Biochemist: The target is the putative N-acetyltransferase YhbS from Parasphingopyxis: MAIRPAEHADIRELAAIELSASELFRGTVMEFAMDDPPLDRATLERALLCSTLWVAEHEGECAGFLCATPLERLLYIDELAVASEYQGHGLGRALMETGIKEARGRFDRIALTTDRELAWNGPFYARLGFEEWPSPPAAITAELEEEIAHGFDAGRRCAMQLGLS

The starting minibinder is: SRILLFLLRQLHAVMTEEERNKYADLLKEAYIQYKRGDDAGFFRTLREIFEEDPEIYEKFDENV

Modelled complex:
Amino acid sequence: MAIRPAEHADIRELAAIELSASELFRGTVMEFAMDDPPLDRATLERALLCSTLWVAEHEGECAGFLCATPLERLLYIDELAVASEYQGHGLGRALMETGIKEARGRFDRIALTTDRELAWNGPFYARLGFEEWPSPPAAITAELEEEIAHGFDAGRRCAMQLGLS
Amino acid sequence: SRILLFLLRQLHAVMTEEERNKYADLLKEAYIQYKRGDDAGFFRTLREIFEEDPEIYEKFDENV
Repeated sequence: MAIRPAEHADIRELAAIELSASELFRGTVMEFAMDDPPLDRATLERALLCSTLWVAEHEGECAGFLCATPLERLLYIDELAVASEYQGHGLGRALMETGIKEARGRFDRIALTTDRELAWNGPFYARLGFEEWPSPPAAITAELEEEIAHGFDAGRRCAMQLGLS
Repeated sequence: SRILLFLLRQLHAVMTEEERNKYADLLKEAYIQYKRGDDAGFFRTLREIFEEDPEIYEKFDENV
């Protein structure tokens, strides 16, 4: 098991991994969720060019990926995905921890958008060190606005950040 | 950010078929909350599952 920067040859396989990630839902009470659309191919290609796309590899196969977009000194997390046969084995945490480690020295912060009220003890983001960012910069505000345009509740969305200095 | 979908997939992956059936309504609610951007609701729903069945939380936390 190894986590490495993505290469151009990986792109087709990563797009397929995202589609396969919901295969665990087939035949279960969650089957309806298999129709969730994949991340834009252009987003994956941009992250490759920016060296902010990481892949998990197991026995020569791509098992998962972390995709992020640079916004100046800020790294925005686009997606974390693990192929269905590799889910439930700690790859998500490993990918995020690697992305955080590799982003140090390159970016001032990692950011994502989420719900404003994360009060529950033990959320995935909190274990990684993320905290709410009440007044995020314009680039993150633009991401929030895009979410609202796609139907997210404007009153509940906020930014989370993790300092890298 | 599609991290919540990843988390829901991982939770589902560590559950047995019996557990998935027992918590089917909560799993569906968590997905709806993810689609709406209601992340606080999503984590409250997961917490309800974890409080009812701490063994699921252990499997989830160890394997995410």

Structural biologist: All structures and outcomes here are computed predictions, untested by experiment.

Biochemist: What happens with L5→F in the binder's helix 1, plus Y31→R and K35→F in helix 2?

Structural biologist: The mutant is predicted to be damaging, so the starting design remains the incumbent. The edits remove Y31's hydrogen bond and K35's salt bridge to target D36. That may matter, but the mutant cannot be placed reliably, leaving its contacts unknown.

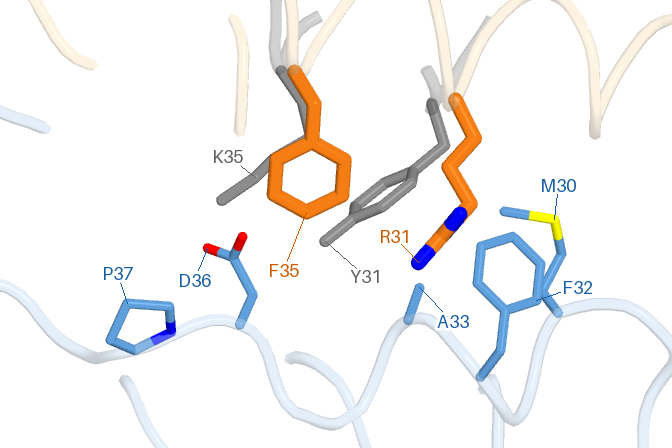
Y31→R and K35→F, overlaid on the earlier pose near target F32 and D36, with old side chains gray, new ones orange and target residues blue. Dashes in these pictures mark polar contacts in a single prediction; the text follows the consensus of the predictions, so the two can differ.

Biochemist: And D38→N in a loop, with R47→E in helix 3?

Structural biologist: They are predicted to be tolerated, without displacing the incumbent. N38 trades a salt bridge to target R156 for a hydrogen bond and removes a like charge near target D115, effects that may cancel. E47 only grazes target W120, where arginine packed.

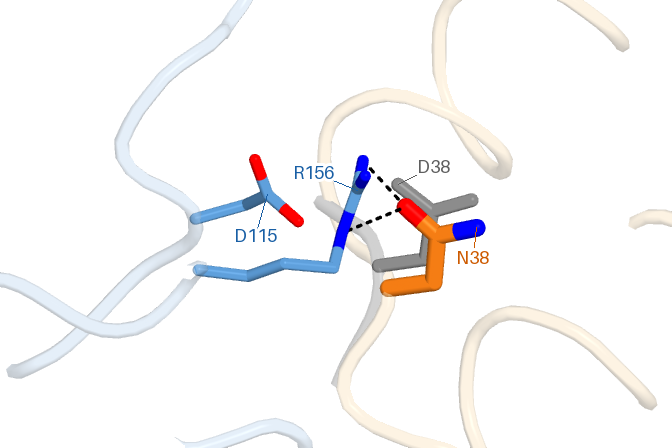
D38→N beside target D115 and R156.

Biochemist: What about R9→T and H12→F in helix 1, with K28→M in helix 2?

Structural biologist: About level by the score, so the incumbent stays. T9 still touches target F25 but loses target A21 and the hydrogen bond to target S22. F12 and M28 keep their predecessors' packing partners.

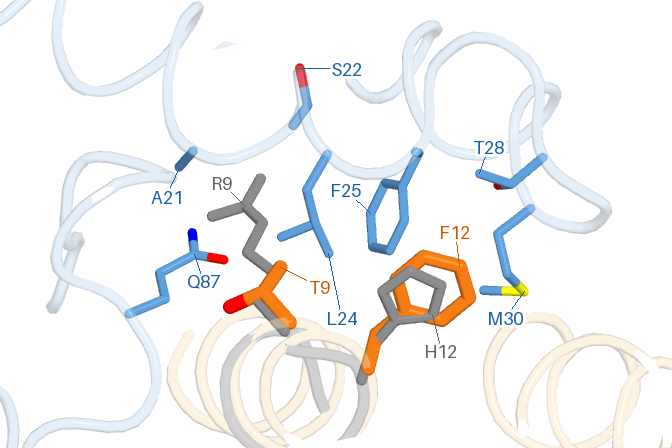
H12→F and R9→T near target S22, F25 and M30.

Biochemist: Suppose K28→M comes with R9→K and, in helix 2, Y34→W?

Structural biologist: That is predicted to diminish binding. Lysine keeps the charge at position 9 but may not reproduce arginine's hydrogen bond to target S22. With no trustworthy pose, the cause stays open.

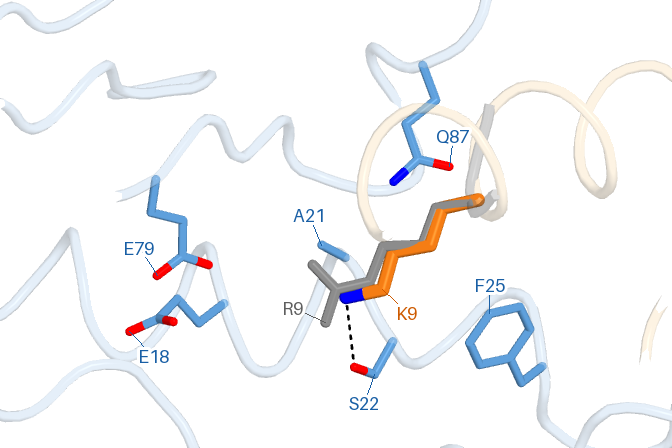
R9→K near target A21, S22 and F25.

Biochemist: How about L4→R and A13→P in helix 1, with D61→N in helix 4?

Structural biologist: This mutant is inferior by the score, and its placement is uncertain. A13 lay against target Q87, and D61 formed salt bridges with target R93 and R127. Proline could distort the helix, while asparagine lacks the charge for those bridges.

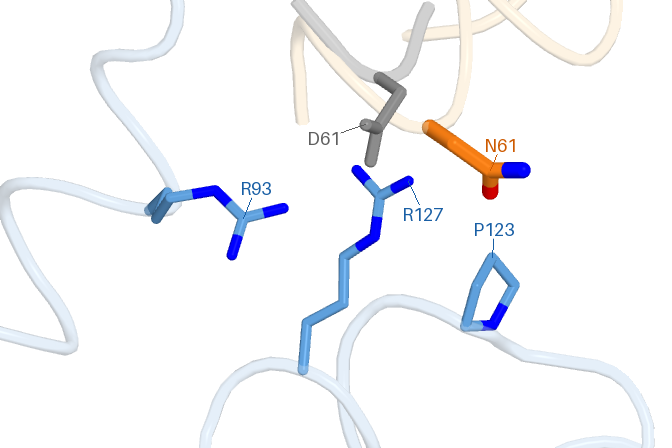
D61→N beside target R93 and R127.

Biochemist: What if H12→F and R47→E are paired?

Structural biologist: Together they are predicted to boost binding greatly, and both enter the new incumbent. F12 gives up histidine's hydrogen bond to target T28 but still nestles among target L24, F25, T28 and M30, a largely nonpolar patch that plausibly prefers phenylalanine. E47 retains little of arginine's contact with target W120. Each edit appeared earlier in a neutral mutant, so neither earns sole credit, and the contacts hardly explain so large a gain.

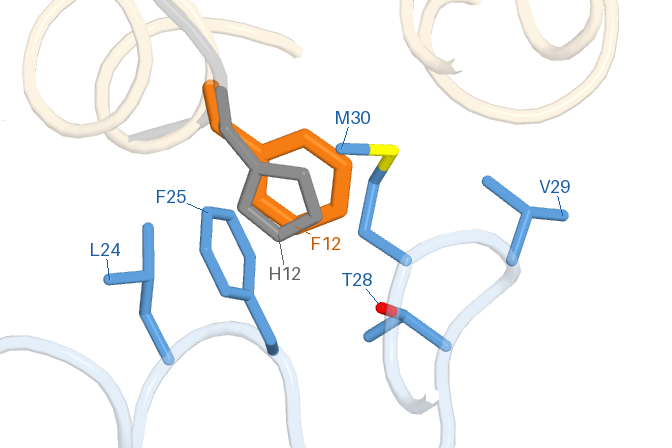
H12→F among target L24, F25, T28 and M30.

Biochemist: From there, what about R9→F, F43→V in helix 3, and V64→A at the C-terminus?

Structural biologist: The combination is predicted to be damaging. F9 loses the hydrogen bond to target S22. F43 reached target L118, W120, G122 and Y125, whereas the smaller valine reaches only the first. A64 preserves the terminal contacts.

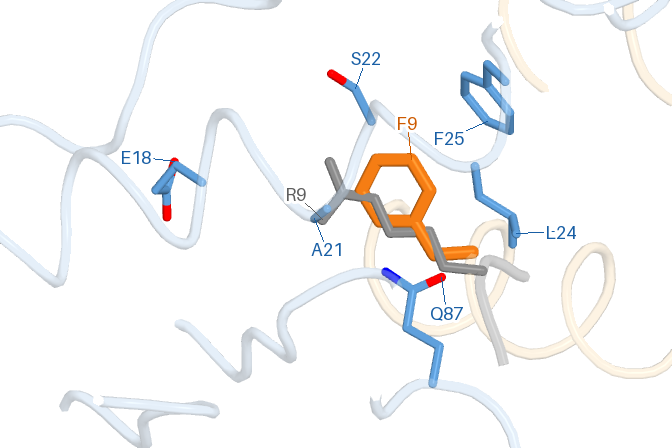
R9→F near target A21, S22, F25 and Q87.

Biochemist: And L5→Y, with A40→W and L46→F in helix 3?

Structural biologist: Far superior by the score, so all three join the incumbent. L5 merely brushed target D36; tyrosine rests against target F25 and D36 and hydrogen-bonds to the backbone of target A33. A40 touched target D115 and E117; tryptophan spans target D115, L118 and R156, with a backbone hydrogen bond to the aspartate. F46 reaches target W120, where leucine had no steady partner. Meanwhile, binder R9 shifts its hydrogen bond from target S22 to the backbone of target L80. The larger rings probably fill unused space, though their contributions cannot be separated.

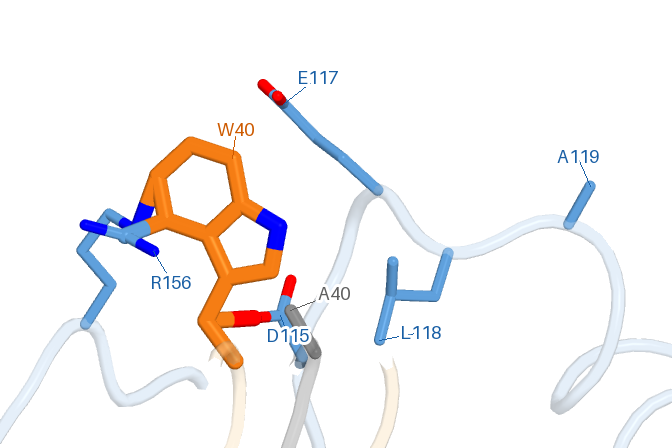
A40→W near target D115, L118 and R156.

Biochemist: What comes of D38→I, with F60→W and D61→E in helix 4?

Structural biologist: They are predicted to diminish binding sharply. Position 60 moves from target W120 to target P123, and binder F46 also loses that tryptophan, suggesting a disrupted aromatic cluster. E61 keeps the salt bridge to target R127, and position 38 has no steady contact either way.

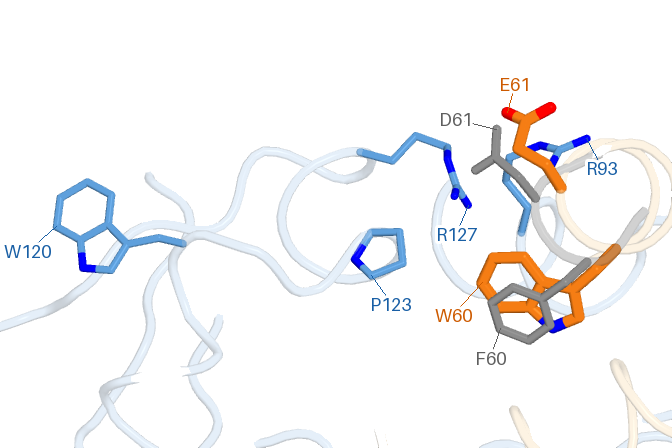
D61→E and F60→W near target W120, P123 and R127.

Biochemist: How does Y31→N fare with W40→F?

Structural biologist: It is far inferior by the score. N31 stays against target F32 and A33 but loses the hydrogen bond to target D36. F40 picks up target E117 while giving up packing against target D115 and L118. Both replacements may be too small.

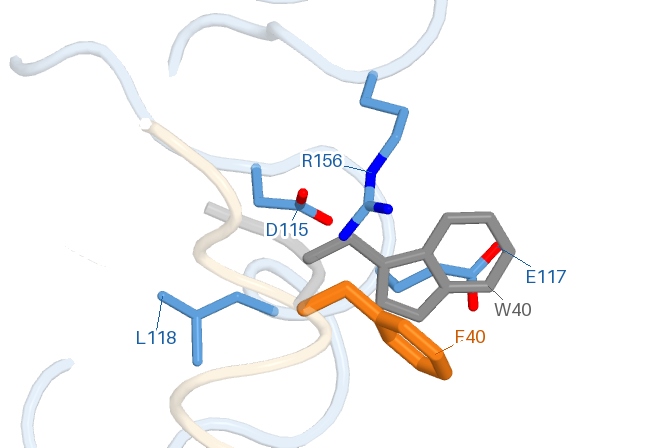
W40→F near target D115, E117, L118 and R156.

Biochemist: And K28→V with E47→L?

Structural biologist: That pair is predicted to be very damaging. Lysine lay across target V29 and F32, but valine reaches only the latter. L47 loses glutamate's faint contacts with target L118 and W120, possibly leaving a greasy side chain exposed.

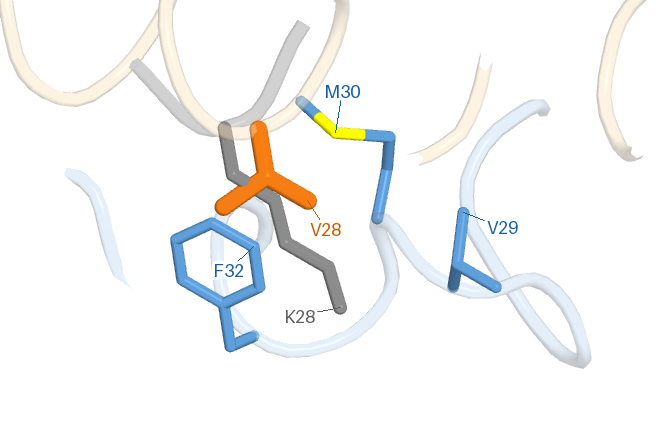
K28→V near target V29 and F32.

Biochemist: What about K28→L with K35→Y?

Structural biologist: Predicted binding diminishes steeply. L28 also misses target V29, and Y35 only skims target D36, where lysine made a salt bridge. Losing that charge pair could contribute.

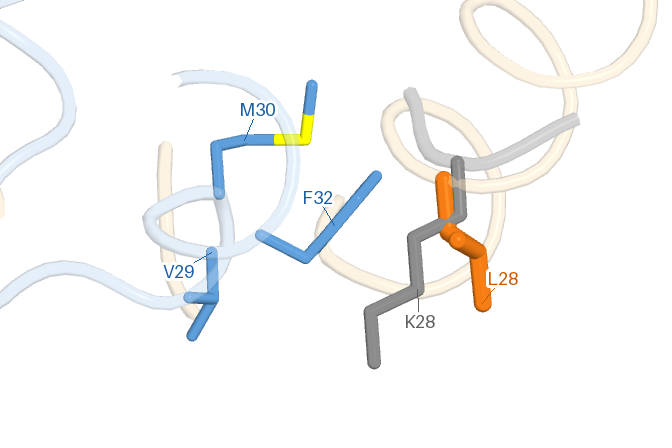
K28→L beside target V29, M30 and F32.

Biochemist: Suppose helix 3 takes D39→W and F43→Y?

Structural biologist: The mutant is predicted to be highly damaging. Y43 adds hydrogen bonds to target W120 and Y125, and W39 adds packing against target T113 and F152. However, D39's salt bridge to target R157 disappears, and binder W40 leaves target L118. Extra contacts apparently do not compensate.

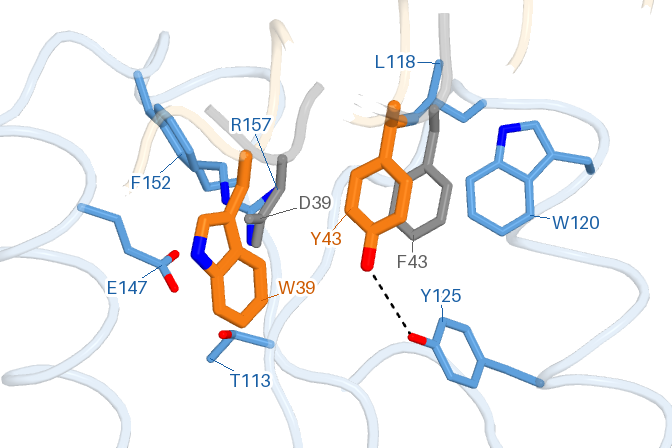
F43→Y and D39→W near target W120, Y125, F152 and R157.

Biochemist: What do K28→H and Y31→H do?

Structural biologist: By the score, the result is much inferior. Both histidines touch target M30, and H28 hydrogen-bonds to the backbone of target V29. But H31 loses target D36, perhaps because it lacks tyrosine's reach.

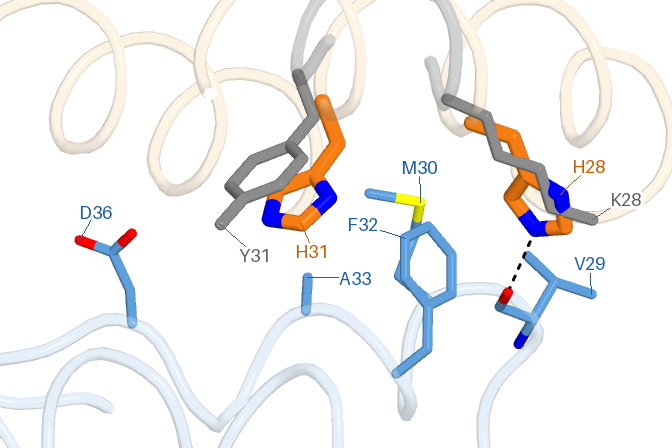
Y31→H and K28→H near target V29, M30 and D36.

Biochemist: How about R9→H, its neighbor Q10→E, and V64→D?

Structural biologist: They are predicted to diminish binding greatly. H9 loses target L24 and the bond to target L80's backbone, while D64 gives up valine's nonpolar contact with target F124. E10 keeps glutamine's contacts with target Q87 and G88, though its charge could carry a cost.

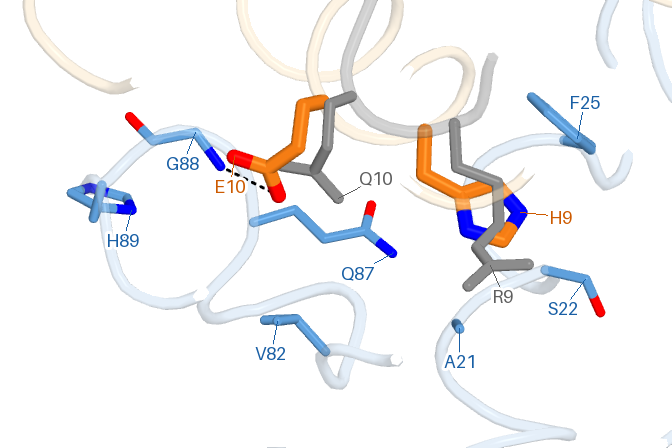
R9→H and Q10→E near target F25, Q87 and G88.

Biochemist: And A24→V in helix 2, with D61→I?

Structural biologist: These are predicted to be strongly damaging. Position 24 touches target V29 either way. I61 lies against target P123 and R127 but cannot pair with the arginine's charge as aspartate did, a plausible source of the loss.

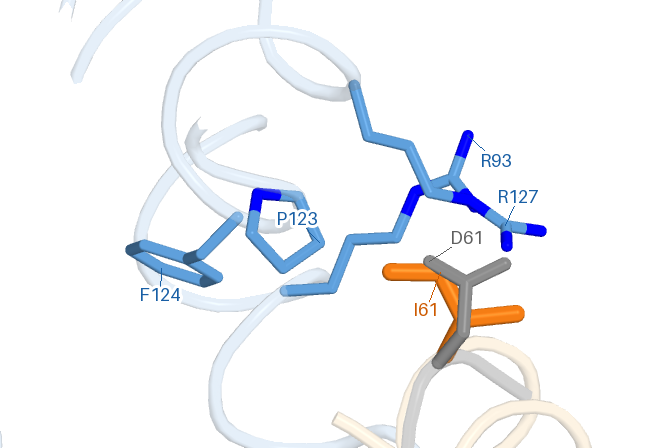
D61→I near target R93, P123 and R127.

Biochemist: What of K28→Q with F43→V?

Structural biologist: Far inferior to the incumbent by the score. Q28 swaps packing against target V29 for a hydrogen bond to its backbone. V43 again fails to reach target W120, which suggests the ring matters, although this edit never appears alone.

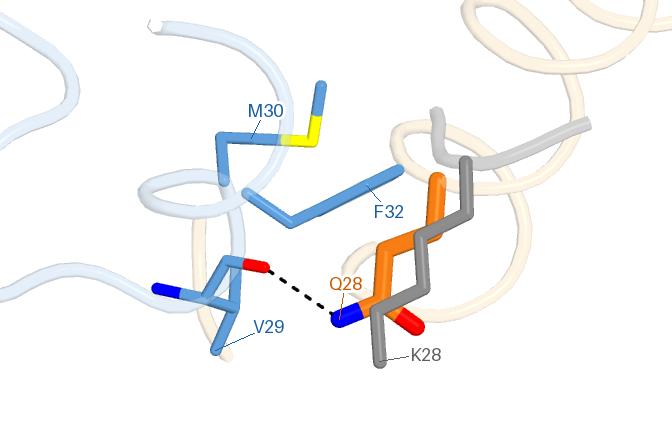
K28→Q near target V29, M30 and F32.

Biochemist: What happens with I3→L in helix 1 and N63→M in helix 4?

Structural biologist: The pair is predicted to diminish binding severely. Position 3 shifts from target Y125 to target I77 and L80. M63 loses the backbone hydrogen bonds to target H89 and G90, perhaps because asparagine better supports the local conformation.

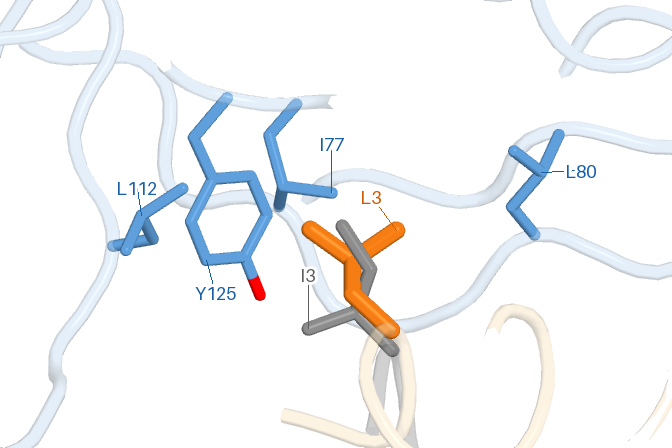
I3→L among target I77, L80 and Y125.

Biochemist: And F43→L with V64→I?

Structural biologist: They are predicted to be very damaging. L43 still touches target L118 and W120, and I64 retains target G92, R93 and F124, so their own contacts don't explain it. Elsewhere, binder S1 and R9 lose hydrogen bonds to the target backbone, hinting at a shifted fit.

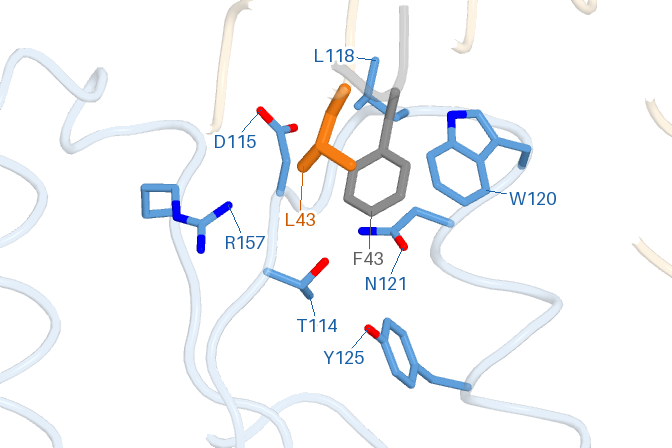
F43→L near target L118, W120 and Y125.

Biochemist: Which design is best overall?

Structural biologist: The incumbent carrying L5→Y, H12→F, A40→W, L46→F and R47→E is far superior to the start by the score, with a confidently predicted interface: SRILYFLLRQLFAVMTEEERNKYADLLKEAYIQYKRGDDWGFFRTFEEIFEEDPEIYEKFDENV

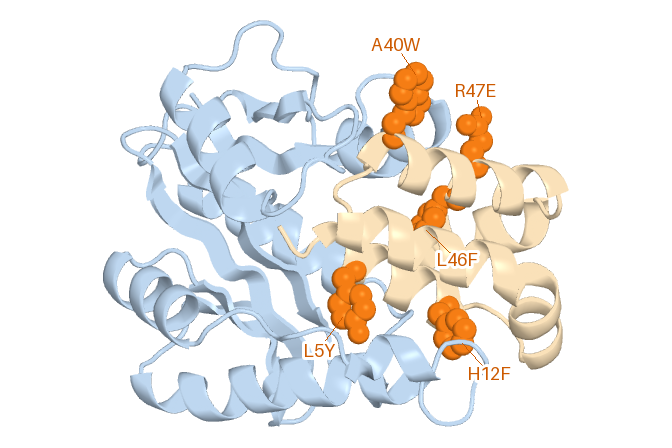
The final complex, with the target pale blue, the binder pale orange and side chains that differ from the start as orange spheres.

Biochemist: So what does this target want from a binder?

Structural biologist: The predictions favor aromatic side chains on two surfaces. Binder Y5 and F12 cover the region around target F25. Binder W40 covers target L118, while binder F43, F46, F50 and F60 gather around target W120.

They also favor keeping complementary charges: binder R2 against target E18, D36 and E79, binder K35 against target D36, and binder D39 and D61 against target R157 and R127, respectively. The binder's long R9, K28 and Y31 side chains seem worth preserving, as do the backbone hydrogen bonds from its N63 and V64.

Mutants that shrink binder positions 31, 40 or 43, or remove the charge at 35, 39 or 61, are disfavored. Bulk alone is no recipe, since those with tryptophan at 34, 39 or 60 also fall behind. Because every mutant combines edits, each single-position preference remains an inference.